# Fitting a minibinder to a bacterial DUF1844 protein

Our target is a bacterial DUF1844 domain-containing protein, or possibly one domain of it: MDTPETEAAPLPEINFASFIFSLSTTAMYHFGDFPDPVTKESQRNLPAAKQTIDILSILKTKTEGNLDEQEKQMLDGILYELRMRFIKEMTNP

We start from this minibinder of 86 residues: SKKKEILKKLREYLISQLEIYKSIIEYLLNDDDDDALKAYIRLYKFVFGVDDDDDTVKKYIISLFEAQIDFSLELLDELDKELDDD

Structure prediction before any mutation:
Amino acid sequence: MDTPETEAAPLPEINFASFIFSLSTTAMYHFGDFPDPVTKESQRNLPAAKQTIDILSILKTKTEGNLDEQEKQMLDGILYELRMRFIKEMTNP
Amino acid sequence: SKKKEILKKLREYLISQLEIYKSIIEYLLNDDDDDALKAYIRLYKFVFGVDDDDDTVKKYIISLFEAQIDFSLELLDELDKELDDD
């Protein structure tokens, strides 16, 4: 009997959650969170991070009343975290 | 033309996003134990409601961005056909 579940990790669907997570990752990249492990260079770009946060804010406004509870809490939590991080970055040039 | 100019800008945007996704995967595969990585894994667990160990969650994140890369490559292929057609 060799019918294991077909994967160690199922391929995630392209849906609202994965889209929002990808945008949050793009913002984190622009904060410099993923430096090159060899050169140690990072791609810090605070204007791009703010642009990404603004996109998420537009999505929150345009999706109001159309998200389930999990989607709403996810988007609100991500926006809170990214906005707090942006303030921290503005005070630490 | 104006349409071609817009399509070229969209192509540049998609390429830049692909490079970001590949960088994230590369970072996750190097398995450094730093605070930014731990916070990023915790964010994924919160967002998707999973309670797996960190190595398993890294595989979930890699799979997510592999899917995003595949989708973006399909879009780039379609854009290249449009830009190649005069």

The site on the target includes a helical face running from Ala17 to His30, loops on either side, and another helix bearing Met74 and Ile78. The binder meets it with three helices. All structures here are computed, and whether an edit helps or hurts binding is a prediction that no measurement has confirmed. We compare each variant with the best design so far, the incumbent.

## The loop around Pro37 and the helical face

We begin with N30I, which comes out level with the starting design in the prediction. On the binder's first helix, isoleucine rests against target Pro37 just as asparagine does. A few contacts appear elsewhere, without a net gain.

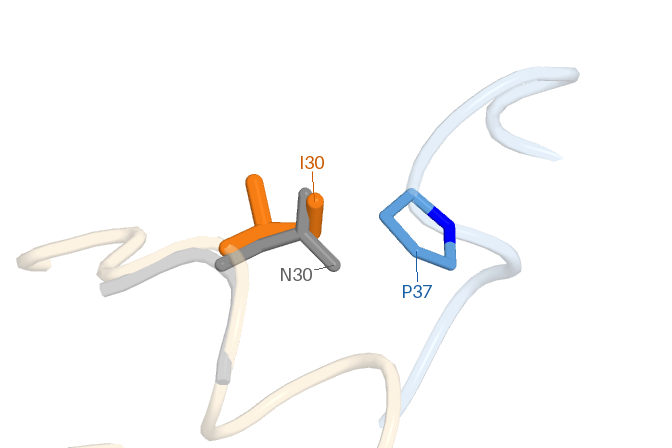
N30I beside target Pro37, with the old side chain in gray, the new one in orange and the target in blue. Only one of the repeated predictions is pictured each time, with dashes for its possible hydrogen bonds; a bond that most other predictions lack is treated as absent in the text.

S23A with Y40D also comes out even. Alanine keeps the serine's contact with target Tyr29. On the second helix, aspartate preserves the tyrosine's hydrogen bond to target Thr25 and its contacts with Phe21 and Met28, but no longer reaches Phe34.

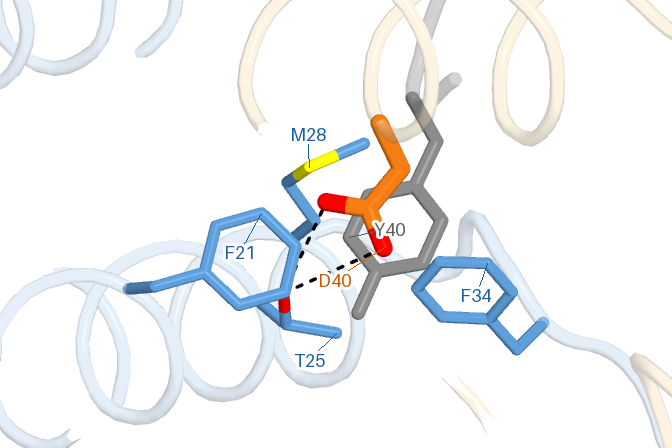
Y40D among target Phe21, Thr25, Met28 and Phe34.

With E26K, the prediction puts the variant ahead. The first helix's Glu26 has no lasting contact with the target, whereas lysine forms a salt bridge with target Asp36 and leans on Pro37. The gain could come from adding a positive charge near that aspartate or from removing a negative one. This is our new incumbent.

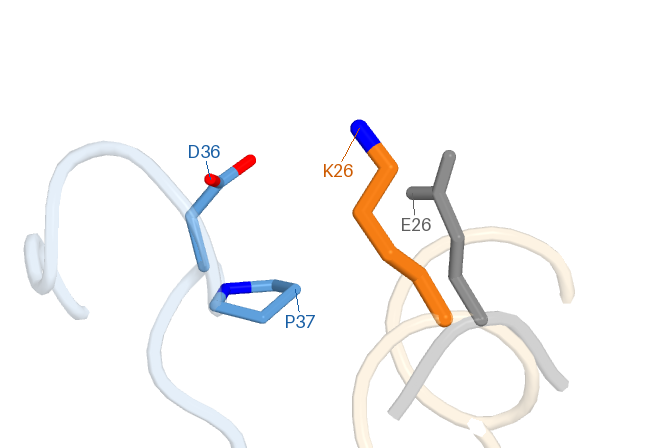
E26K with target Asp36 and Pro37.

Y40L and Q68L together come out far ahead in the prediction. Leu40 covers the same target residues as the tyrosine, Phe21, Thr25, Met28 and Phe34, without the hydrogen bond. On the third helix, Leu68 trades glutamine's hydrogen bond to target Ser22 for contact with Ile14. Binder Leu43 also reaches target Ser24 and Ile78. These largely nonpolar surfaces plausibly suit leucine, though we cannot divide the credit between the edits. Both carry forward.

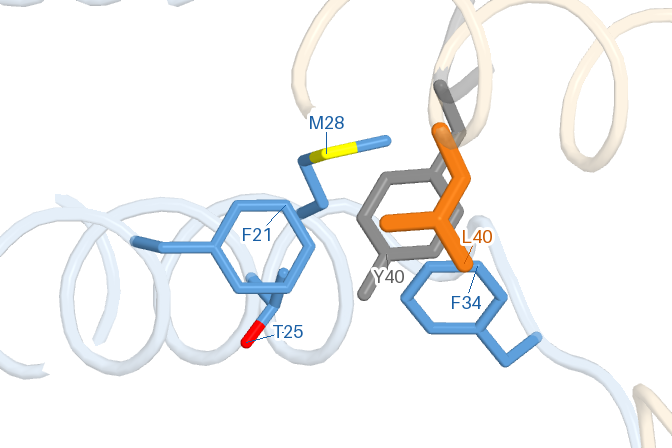
Y40L amid target Phe21, Thr25, Met28 and Phe34.

Y21H makes no real difference to the prediction. The first helix's Tyr21 lies against target Ser22, and histidine hydrogen-bonds to it instead. The exchange seems even, and the tyrosine stays.

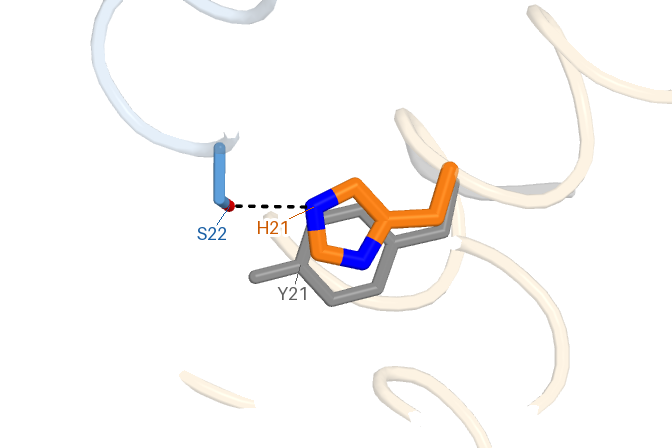
Y21H next to target Ser22.

L64Y comes out behind in the prediction. The third helix's Leu64 sits against target Ser18 and Phe21. Tyrosine keeps the Phe21 contact and bonds to the backbone of Ser18, but binder Leu40, Ile61 and Leu68 each lose a contact. The larger ring probably disturbs the fit around it.

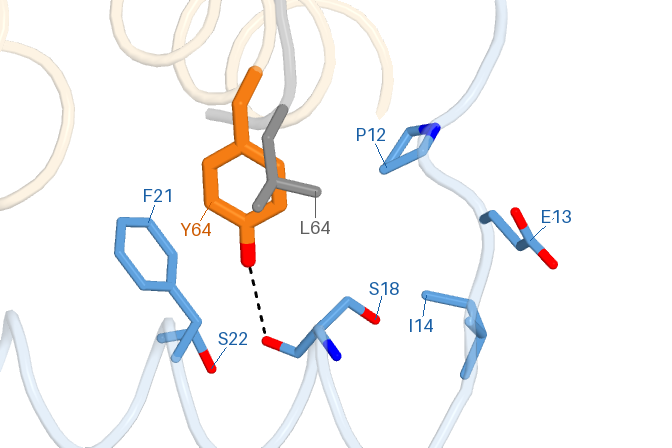
L64Y with target Pro12, Glu13, Ile14, Ser18, Phe21 and Ser22.

The pair N30Y and K59I finishes level in the prediction. Tyr30 extends from target Pro37 to Val38, while Ile59, on the third helix, gives up the lysine's contact with target Glu7. We keep neither.

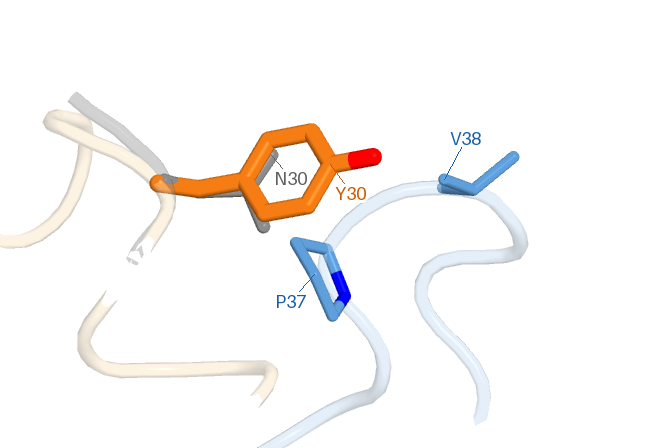
N30Y alongside target Pro37 and Val38.

## Around Met74 and Asp33

I20M with V47L comes out far behind in the prediction. On the first helix, methionine touches target Thr26 and Tyr29 as isoleucine does. On the second, Leu47 keeps valine's contacts with target Phe21 and Met74 but loses Ala17. Leucine branches farther from the backbone and may fit less well here. Still, the contacts hardly explain so large a drop, and either edit could be responsible.

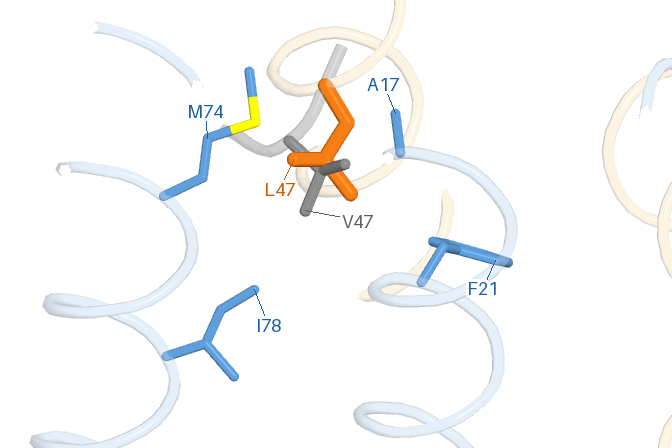
V47L among target Ala17, Phe21, Met74 and Ile78.

A36G comes out ahead in the prediction. The second helix's Ala36 presses against target Asp33 and Phe34, which glycine only grazes. Glycine usually costs a helix some stability, but removing the methyl group may give the target's loop room to settle. That is an inference, since no new contact explains the gain. This variant becomes the incumbent.

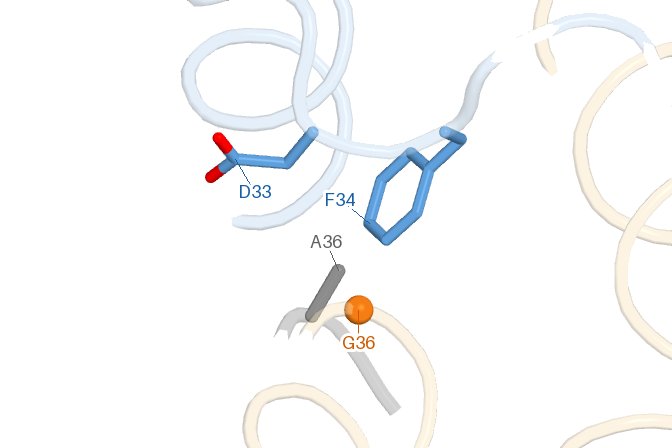
A36G facing target Asp33 and Phe34.

## The edges of the interface

Y13F with K26Q leaves the prediction about where it is. The first helix's Tyr13 only brushes target Leu23, and phenylalanine has no persistent contact. Gln26 loses the salt bridge to target Asp36 and most of the contact with Pro37, hinting that the bridge is dispensable.

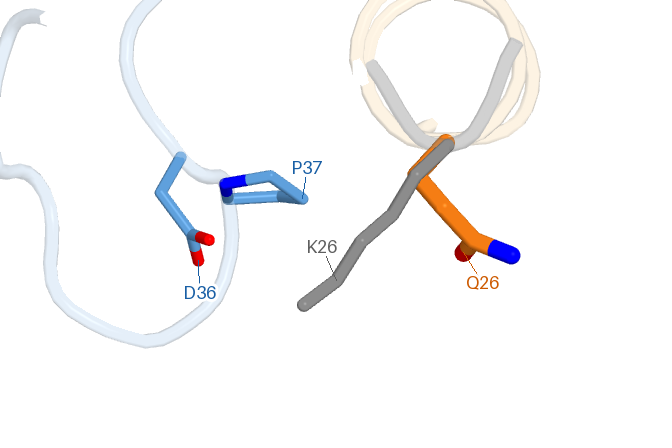
K26Q near target Asp36 and Pro37.

For D70P, the prediction is a tie. Neither aspartate nor proline holds a contact with the target from this third-helix position, although binder Tyr21 and Leu68 slip off target Ser22. Proline tends to disrupt helices, so a tie is no reason to adopt it.

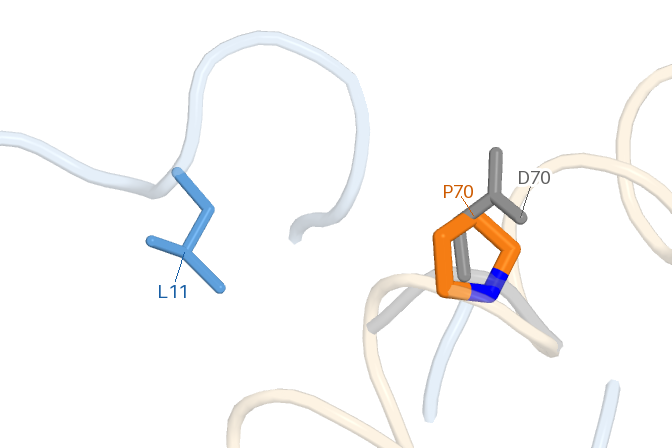
D70P with target Leu11.

D70E likewise comes out even. The longer acidic side chain still finds no steady partner on the target, so this position seems to matter little to the interface.

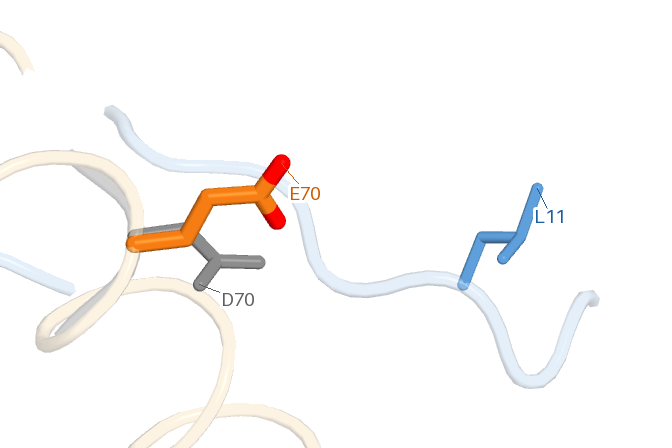
D70E with target Leu11.

With L68S, the variant comes out behind in the prediction. Leucine lies against target Ile14 and Ser22, and the small, polar serine scarcely reaches either. This single edit supports the idea that nonpolar bulk at binder position 68 is useful.

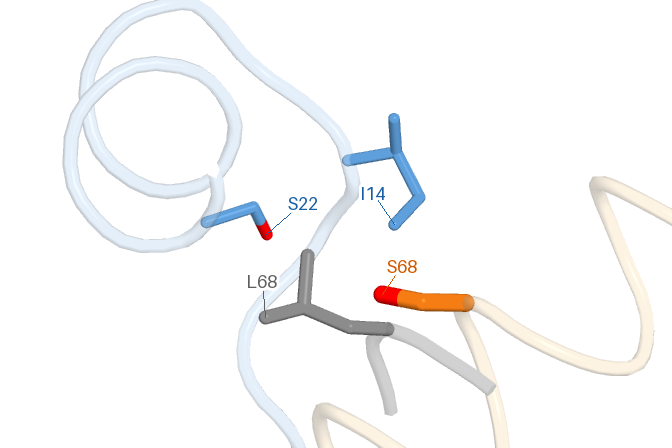
L68S beside target Ile14 and Ser22.

K26A keeps pace with the incumbent in the prediction. Alanine cannot pair with target Asp36 and hardly meets Pro37. Since both alanine and glutamine can stand in for lysine, the earlier gain probably owes more to removing glutamate from beside an acidic residue than to the salt bridge. Lys26 stays.

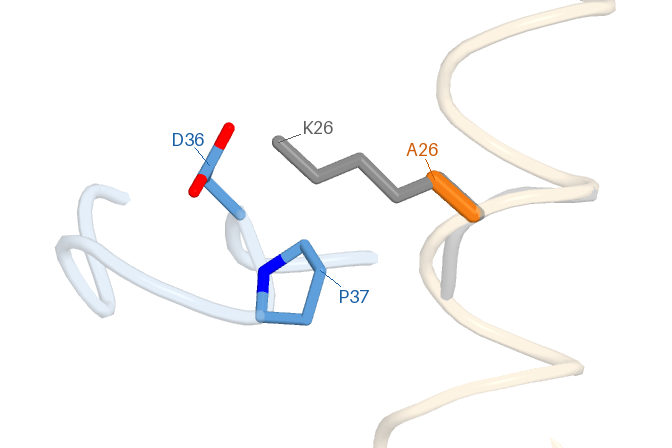
K26A near target Asp36 and Pro37.

## Back to the helical face

I20Y lands behind in the prediction. Binder Ile20 rests on target Tyr29. Tyrosine adds packing against Thr25 and Thr26, with hydrogen bonds to both. Meanwhile binder Leu40 loses target Met28, and binder Tyr21 and Leu68 lose Ser22. As at position 64, a bulky ring seems to gain local contacts at the expense of the wider fit.

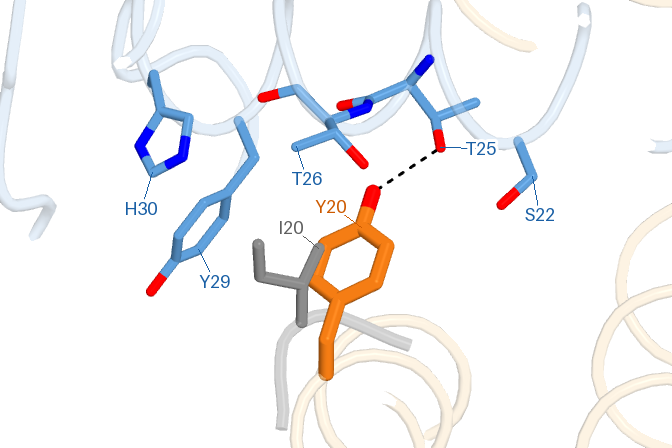
I20Y with target Ser22, Thr25, Thr26, Tyr29 and His30.

Y13R with V47I comes out level in the prediction. Arg13 skims target Gln51 instead of Leu23. Ile47 retains target Ala17, Phe21 and Met74 and adds the target's Ile20 and Ile78, while binder Leu68 loses Ile14. Isoleucine branches close to the backbone, like valine, which may be why it keeps the Ala17 contact that leucine loses.

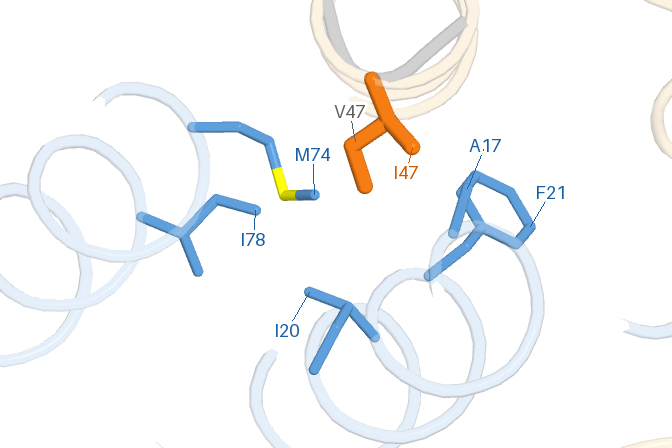
V47I among target Ala17, Ile20, Phe21, Met74 and Ile78.

The prediction barely moves with Y44H. From the second helix, either ring lies against target Phe21, so the smaller one appears sufficient.

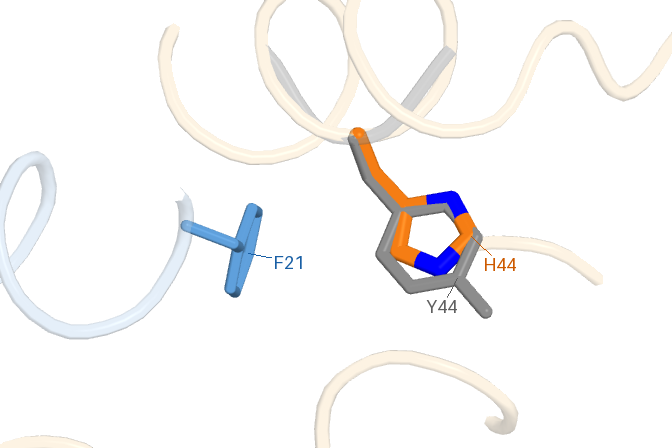
Y44H against target Phe21.

L40R comes out far behind in the prediction. Arginine keeps leucine's contacts with target Thr25, Met28 and Phe34 and hydrogen-bonds to Ser24 and Thr25. However, binder Leu43 loses target Ser24, and binder Phe46 loses Ile78. Charge alone is an incomplete explanation, since aspartate, alongside S23A, matches the original tyrosine. More likely, a long, charged side chain is hard to accommodate where leucine fits compactly.

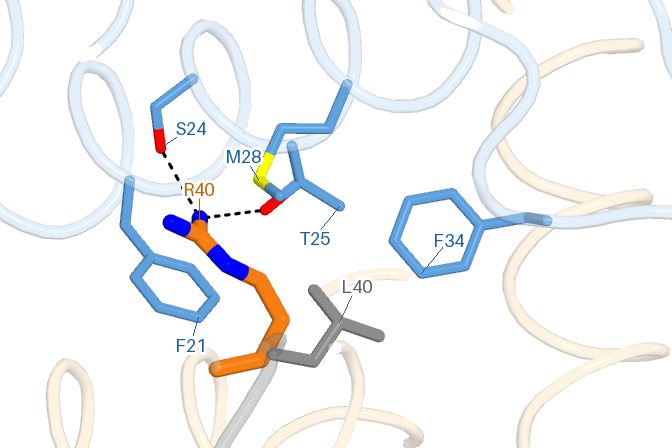
L40R amid target Phe21, Ser24, Thr25, Met28 and Phe34.

I24L with F65L draws level in the prediction. On the first helix, leucine preserves the contact with target Phe34. On the third, Leu65 gives up phenylalanine's contacts with target Phe21 and Thr25. The contacts do not explain why that costs so little, and the incumbent stands.

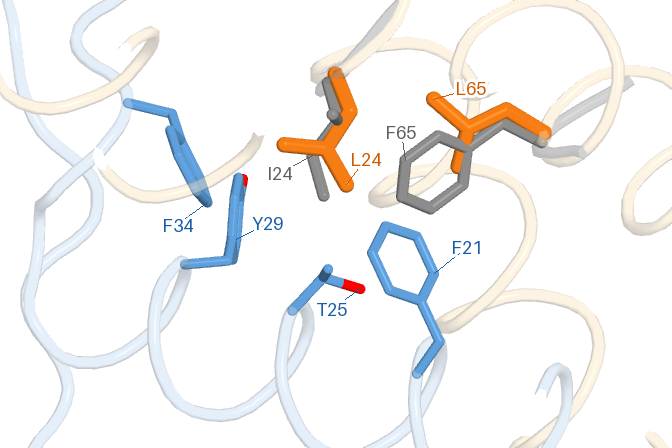
I24L and F65L with target Phe21, Thr25, Tyr29 and Phe34.

## The whole interface

The best design carries E26K, A36G, Y40L and Q68L. It comes out far ahead of the start in the prediction, with a confidently modelled interface.

Here is its sequence: SKKKEILKKLREYLISQLEIYKSIIKYLLNDDDDDGLKALIRLYKFVFGVDDDDDTVKKYIISLFEALIDFSLELLDELDKELDDD

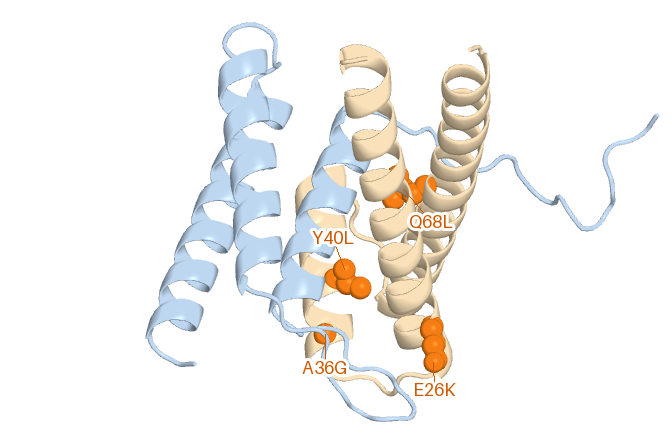
The final complex, with the target in pale blue, the binder in pale orange and the side chains that differ from the start as orange spheres.

So what does this target want? The predictions favor a mostly nonpolar surface around target Phe21, supplied by binder Leu43, Tyr44, Val47, Phe48, Ile61, Leu64 and Phe65, though smaller residues appear tolerated at 44 and 65. They favor leucine at 40, against target Met28 and Phe34, and at 68, against target Ile14. Valine or isoleucine suits 47, and isoleucine suits 20.

By the target's Asp33 to Pro37 loop, the predictions favor glycine at binder position 36 and a neutral or positive residue at 26. Positions 13, 30 and 70 look permissive.

They argue against glutamate at 26, serine at 68 and the combination of Met20 with Leu47. They also disfavor tyrosine at 20 or 64 and arginine at 40, each of which adds hydrogen bonds while packing is lost elsewhere. On this surface, a close nonpolar fit appears to count for more than extra polar contacts.